Engineer: The target is the ascorbate-specific PTS system EIIA component from Micrococcales: MVRLSDLISVPAIRLEVDAEDWRSAIQHTGALLADVGVAGPSYTQAMVDVVEEHGPYIVITPGFALAHARPDASVTATGLSFVRLAAPVRFGHASNDPVTIVMALTAQDPGAHQQALASLAQVLVSRPLHSVRTFCESSVSI

The starting binder is a nanobody: QVQLVESGGGLVQAEGSLRLSCLVSGDFSGLFEMGWYRQAPGKQREFVARINFLGEVDYADSVRGRFTISKDNSKKTLYLQMGSLQPEDTAVYYCRLLSFSEYWGQGTQVTVSS

Folding the sequences together gives this model.
């Protein structure tokens, strides 16, 4: 199993992020992927476009969204970013709004994508956000 | 290219049970949501049940407590267990997959006789 610590680094973690809406929240997560060199700005736009076209199915548990899109040429590695919002943001999800944590996922190929999603799902199902939040917030505090 | 094929529809008496299956073929990746929708003659397609990547489920009020959605990722199959069926449940049932794009099956007819 791919460990969460193998997918996300401290430069890809940001707390207390101001976002006025769900688009801005996703754009922050994409900027972190770009800062650590795993995906470019076109991937960020693709993540926004998926939600514009299909709605907020990416809000997969109360308070938590996982942004991702089909990889394009700008995606060069598997990676995660983590954003904790300073104030909750509505994505328009019927049951899971508002959102306080947004992560973004990218991977170059379907196998890497499936492994990353499977690893994240095991953590989220057993303790939604607790382990991910605790890991990411502790890493930045130190 | 992704294809969805529903099966398990048929004729059943009121209070009976049916289990629908939806087989996903082709490659898709990423976060996904799957669901069942239905369309009775002369009506718009309506939501029945959905299940997301993490296994969280949601149901239309009209079926809550009678229907159960589930998935088997190893078999790439979505299920709808329908119990306590009533004539009002008569419709064509469609499987939906949302993963970057939206995909629909061809539908399977469920007919509930009184």
């Amino acid at each position: 199993m791919v460990r969460l610590s193998d997918l996300i680094s401290v430069p890809a973690i940001r707390l207390e992020v101001d976002a006025e809406d769900w688009r801005s929240a996703i754009q922050h997560t994409g900027a972190l992927l770009a800062d650590v060199g795993v995906a470019g700005p076109s991937y960020t736009q693709a993540m926004v476009d998926v939600v514009e076209e299909h709605g907020p199915y990416i809000v997969i548990t109360p308070g938590f969204a996982l942004a991702h899109a089909r990889p394009d040429a700008s995606v060069t590695a598997t990676g995660l970013s983590f954003v904790r919002l300073a104030a909750p943001v509505r994505f328009g999800h019927a049951s899971n709004d508002p959102v306080t944590i947004v992560m973004a996922l990218t991977a170059q190929d379907p196998g890497a994508h499936q492994q990353a999603l499977a690893s994240l799902a095991q953590v989220l199902v057993s303790r939604p956000l607790h382990s991910v939040r605790t890991f990411c917030e502790s890493s930045v505090s130190i | 290219q992704v294809q969805l094929v529903e099966s398990g529809g048929g004729l059943v008496q009121a209070e009976g049970s049916l289990r629908l299956s939806c087989l996903v073929s082709g490659d898709f990746s990423g976060l996904f949501e799957m669901g069942w929708y239905r369309q009775a003659p002369g009506k718009q397609r309506e939501f029945v049940a959905r299940i997301n990547f993490l296994g969280e489920v949601d149901y239309a009020d009209s079926v809550r407590g009678r229907f159960t959605i589930s998935k088997d990722n190893s078999k790439k199959t979505l299920y709808l267990q329908m119990g306590s069926l009533q004539p009002e449940d008569t419709a064509v049932y469609y499987c939906r997959l949302l993963s970057f794009s939206e995909y629909w099956g061809q539908g399977t007819q469920v007919t509930v006789s009184s």

How does it sit?

Analyst: Every structure and binding change here is a computational prediction, not an observation. Numbering is sequential along each chain, with no antibody scheme.

In the binder's CDR1, L31 lies against target Y57, I58, I60, L66 and H68. In CDR2, F53 and L54 cover a nonpolar patch around target L117, A121 and L124, while binder N52 and E56 hydrogen-bond to the target's I60 backbone and T61. CDR3 reaches target H54, Y57 and R70.

Engineer: My colleague thinks F to M at position 32, L to W at 54, S to N at 101 and E to S at 102 together weaken predicted binding. Is that true?

Analyst: Yes, predicted binding is far weaker, and the parent stays. No reliable pose emerges. Tryptophan may be too bulky where leucine meets target I60, A121 and L124, but no mutation is isolated.

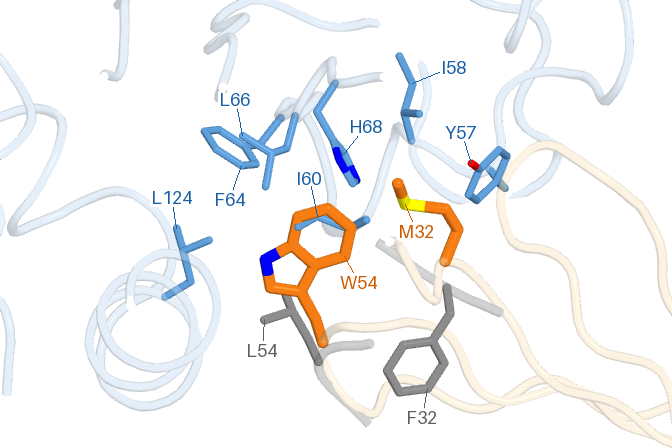
L54W and F32M are overlaid on the parent's pose near target Y57, I60 and L124, with old side chains gray, new ones orange and target residues blue. Throughout, dashed lines are the polar contacts of just the one model drawn; the text goes by what most predictions agree on, which may be fewer bonds.

Engineer: Is F to L at position 100, with S to G at 101, neutral for predicted binding?

Analyst: No, it is predicted to help, and this mutant becomes the parent. Binder F100's backbone bonds to target H54, whereas leucine's bonds to target R70, with its side chain against A69 and H113. Glycine loses serine's bond to R70. Binder F32, previously without steady contact, settles onto target Y57, I58 and I60. The smaller pair may let that ring bury itself.

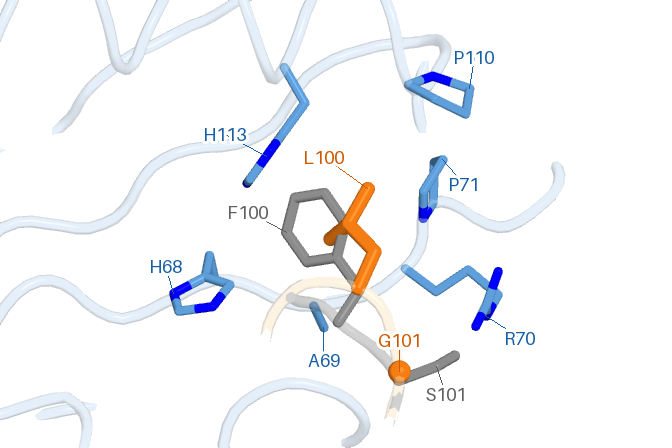
F100L and S101G appear near target A69, R70 and H113, with the old binder overlaid on the new pose.

Engineer: Is weaker binding predicted for S to L at position 29, F to V at 53, S to W at 99 and L to K at 100?

Analyst: Yes, weaker binding is expected, so the parent stays. Binder L29 and W99 add contacts, but the pose moves and F32 leaves target Y57, I58 and I60. Valine no longer reaches target L66 or A121, and lysine sits near target R70, where the positive charges may repel.

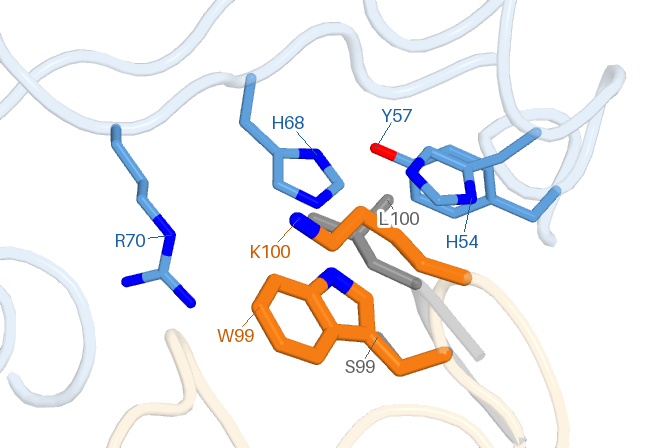
L100K and S99W appear near target Y57, H68 and R70, with the old binder overlaid on the new pose.

Engineer: Take F to P at position 32, E to A at 56, V to T at 57 and L to G at 100. Gain or loss?

Analyst: A predicted loss, and none is kept. The binder shifts, proline loses phenylalanine's broad contact, alanine drops the bond to target T61, and glycine leaves target A69 and H113. Reduced nonpolar burial is a plausible cause.

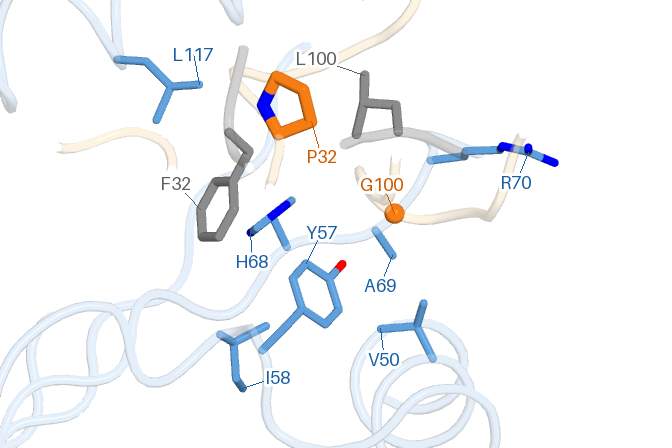
L100G and F32P are shown with target Y57, I58, H68 and A69.

Engineer: Summarise the binding consequence of E to R at position 56.

Analyst: Enhanced binding is predicted, making this the parent. Arginine retains the hydrogen bond to target T61 and also lies against T61 and P62. This mutation stands alone, so it earns the credit, probably because its longer side chain covers more of that loop.

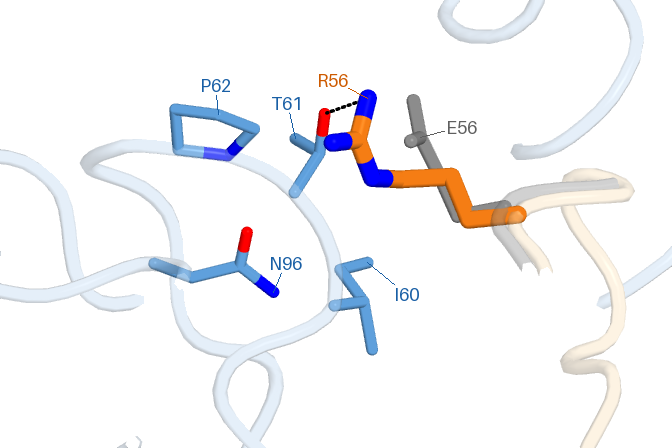
E56R is shown with target I60, T61, P62 and N96.

Engineer: My colleague thinks predicted binding is poorer with G to Q at position 30, F to D at 53, R to I at 56 and S to Q at 99. Do you agree?

Analyst: Yes, computed binding is far poorer, and the parent stands. There is no dependable pose to read. Aspartate would put a charge where binder F53 meets target I60, L66, L117 and A121, which is likely costly, though the other mutations may contribute.

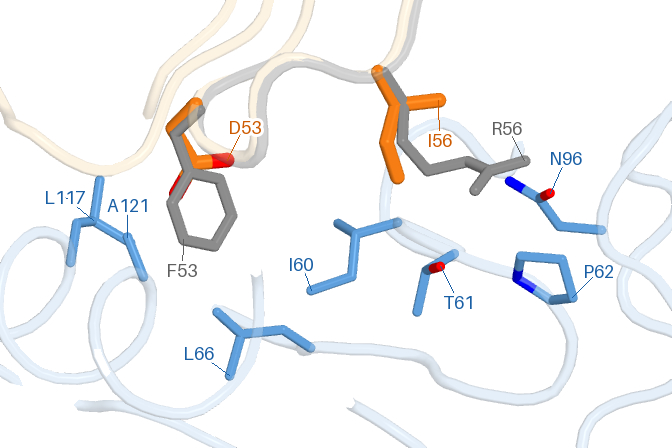
F53D and R56I are overlaid on the parent's pose near target I60, T61 and L117.

Engineer: Is it neutral to combine L to I at position 54, R to N at 56, L to I at 98 and E to S at 102?

Analyst: Yes, roughly neutral in the predictions, so the parent remains. Binder I54 keeps leucine's contacts, and N56 trades target T61 and P62 for I60 and a bond to N96. Contact with target H54 fades, while binder D58 gains a bond to target S95. These shifts may cancel.

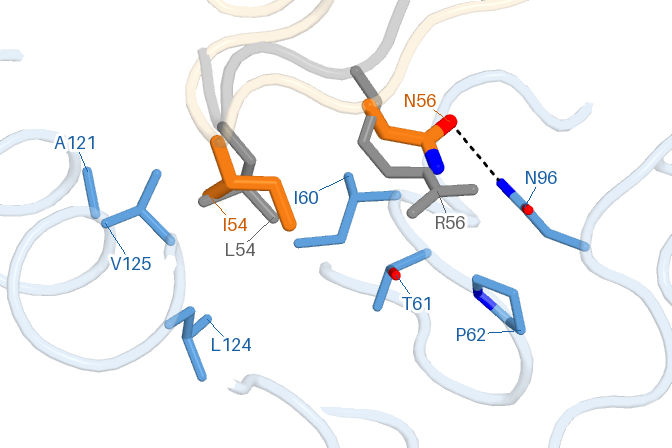
L54I and R56N are shown with target I60, T61, N96 and A121.

Engineer: Would weaker binding be expected with S to G at position 29 and L to I at 98?

Analyst: Yes, far weaker binding is predicted, and the parent stays. Glycine loses serine's contacts with target P110 and H113, though isoleucine still meets target H54 and Y57. The pose changes, with binder L31 displacing F32 from target Y57 and I60, which may account for the drop.

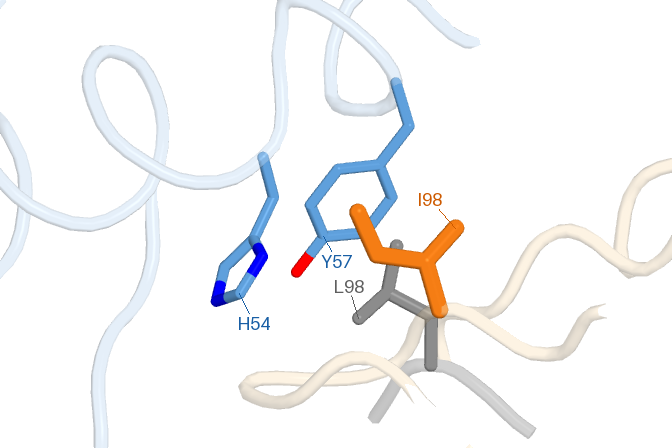
L98I is shown with target H54 and Y57.

Engineer: Is F to N at position 28, with N to L at 52, F to E at 53 and S to T at 99, a gain or a loss?

Analyst: A large predicted loss, so nothing carries forward. The pose is uncertain, but leucine's side chain cannot replace asparagine's bond to the target's I60 backbone, and glutamate would again bring charge to the nonpolar patch.

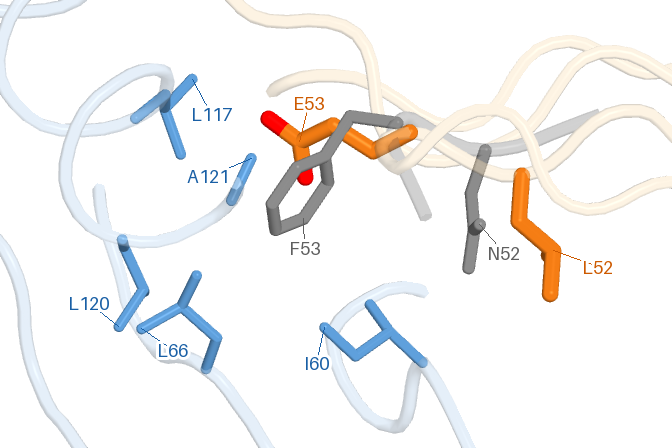
F53E and N52L are shown with target I60, L66, L117 and A121.

Engineer: Summarise the effect of L to I at positions 31, 54 and 98, with E to S at 102.

Analyst: Reduced binding is predicted, and the parent holds. Binder I31 only grazes target L117, binder I54 loses target A121, and binder I98 loses target H54. Hydrogen bonds to target T61 and R70 also go, perhaps outweighing a new one from binder R96 to target H54.

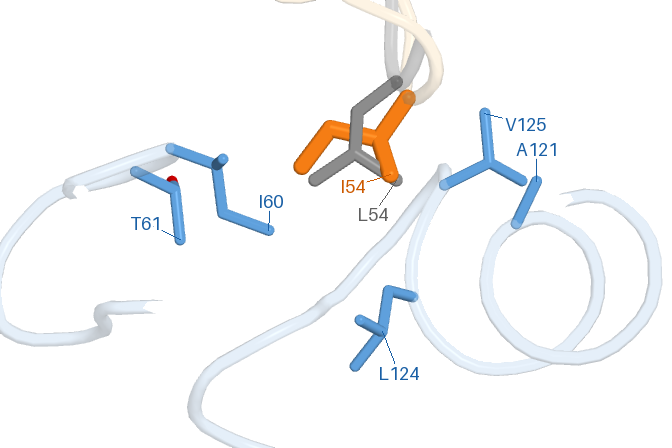
L54I is shown with target I60, T61, A121 and L124.

Engineer: My colleague suspects predicted binding suffers with S to G at position 29, L to F at 31, L to I at 54 and E to S at 102. Does it?

Analyst: No, modelled binding is stronger, and this becomes the parent. Binder G29 keeps the backbone bond to target H113 and adds one to Q114's backbone. Binder I54 exchanges target A121 for L124, binder S102 stays against target H54, and binder F31 merely brushes target L117. Glycine's flexibility may help, but it also appears in the far poorer mutant with binder I98, so context seems to matter.

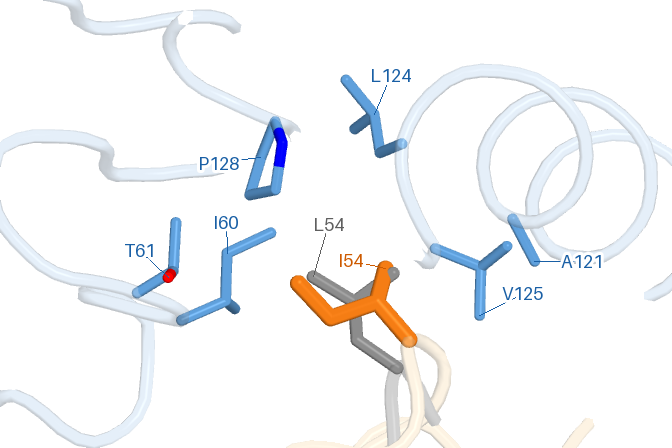
L54I is shown with target I60, T61, L124 and P128.

Engineer: Is F to L at position 32, with F to K at 53, L to P at 98 and L to Y at 100, neutral?

Analyst: No, it is predicted to be very detrimental, and the parent stays. No trustworthy pose remains. All four original residues make nonpolar contacts. Lysine may bury a charge and proline may distort CDR3, but their effects cannot be separated.

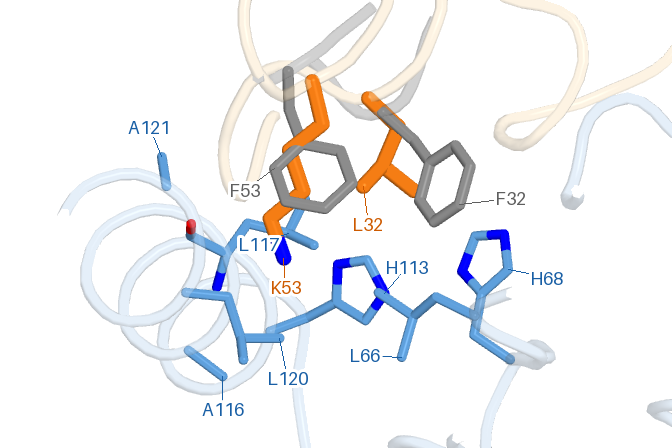
F32L and F53K are overlaid on the parent's pose near target L66, H68, L117 and L120.

Engineer: Would poorer binding be expected from F to Y at position 31 and I to L at 54?

Analyst: No, comparable binding is expected, and the parent is retained. Tyrosine, like phenylalanine, hardly reaches target L117. Leucine keeps isoleucine's contacts and adds target A121, suggesting that either shape fits.

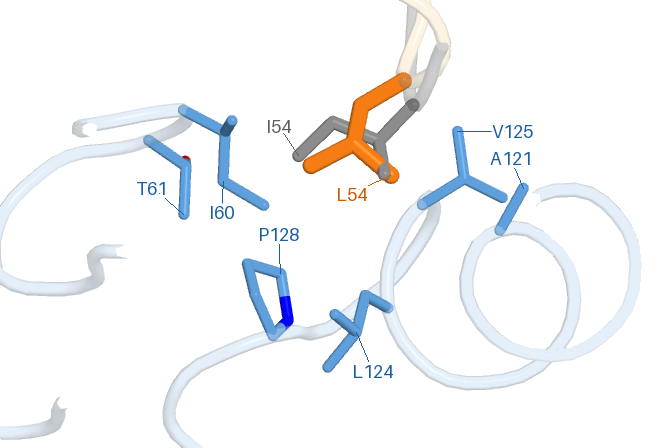
I54L is shown with target I60, T61, A121 and L124.

Engineer: Is L to I at position 98, with L to F at 100, a gain or a loss?

Analyst: A large computed loss, so the parent stays. Binder I98 and S102 both lose target H54. Phenylalanine touches more of the target, including A69 and P71, but gives up the backbone bond to R70. The extra surface apparently cannot compensate.

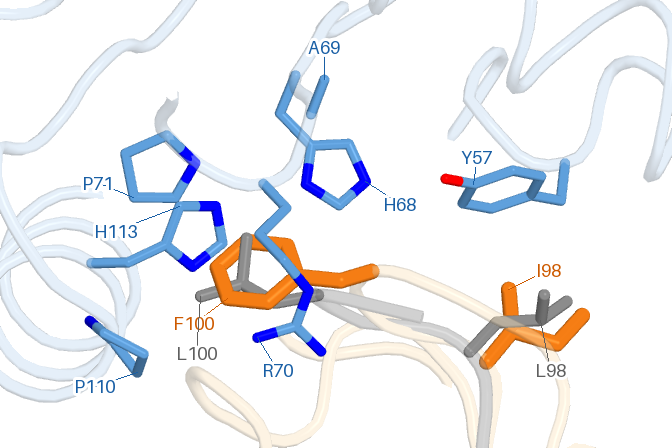
L100F and L98I are shown with target Y57, R70, P71 and H113.

Engineer: Summarise the consequence of I to F at position 54.

Analyst: Predicted binding falls, and isoleucine stays. The ring keeps target I60 and L124 and swaps T61 for A121. Those contacts do not clearly explain the loss, though the ring may be too bulky.

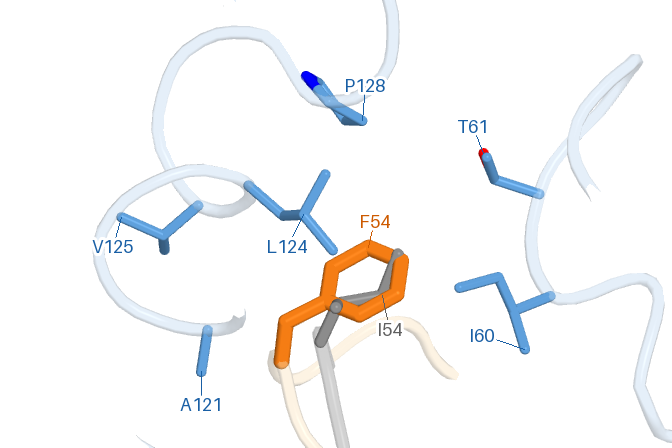
I54F is shown with target I60, T61, A121 and L124.

Engineer: Which design is best overall?

Analyst: The one carrying G29, F31, I54, R56, L100, G101 and S102. It has a confidently modelled interface and is predicted to bind far better than the start: QVQLVESGGGLVQAEGSLRLSCLVSGDFGGFFEMGWYRQAPGKQREFVARINFIGRVDYADSVRGRFTISKDNSKKTLYLQMGSLQPEDTAVYYCRLLSLGSYWGQGTQVTVSS

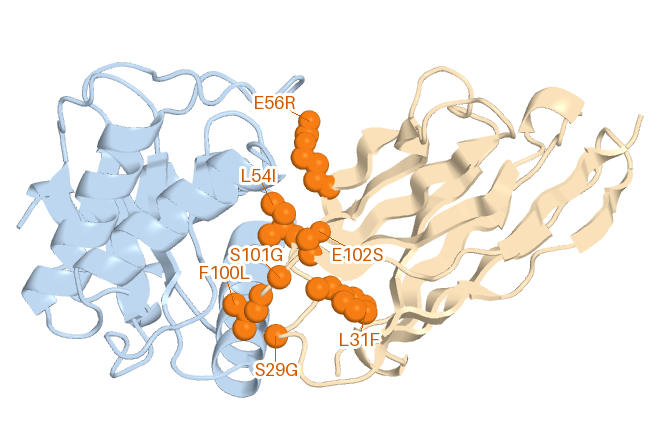
The final complex shows the target in pale blue and the binder in pale orange, with side chains that differ from the start as orange spheres.

Engineer: What does this target want from a binder?

Analyst: The predictions favor a nonpolar core, with binder F32 and F53 covering the surface around target I60, L66 and L117. Beside them, binder position 54 suits isoleucine or leucine. Around that core, they favor binder N52 bonding to the target's I60 backbone, a long arginine at 56 along target T61 and P62, and a backbone at 29 able to reach target H113 and Q114. In CDR3, they favor L98 against target H54 and Y57, and binder L100, paired with G101, bonding through its backbone to target R70.

They disfavor an aromatic ring at binder position 54. Less certainly, because the mutations come in groups, they argue against charge at 53, lysine at 100, replacing L98, and anything that dislodges F32.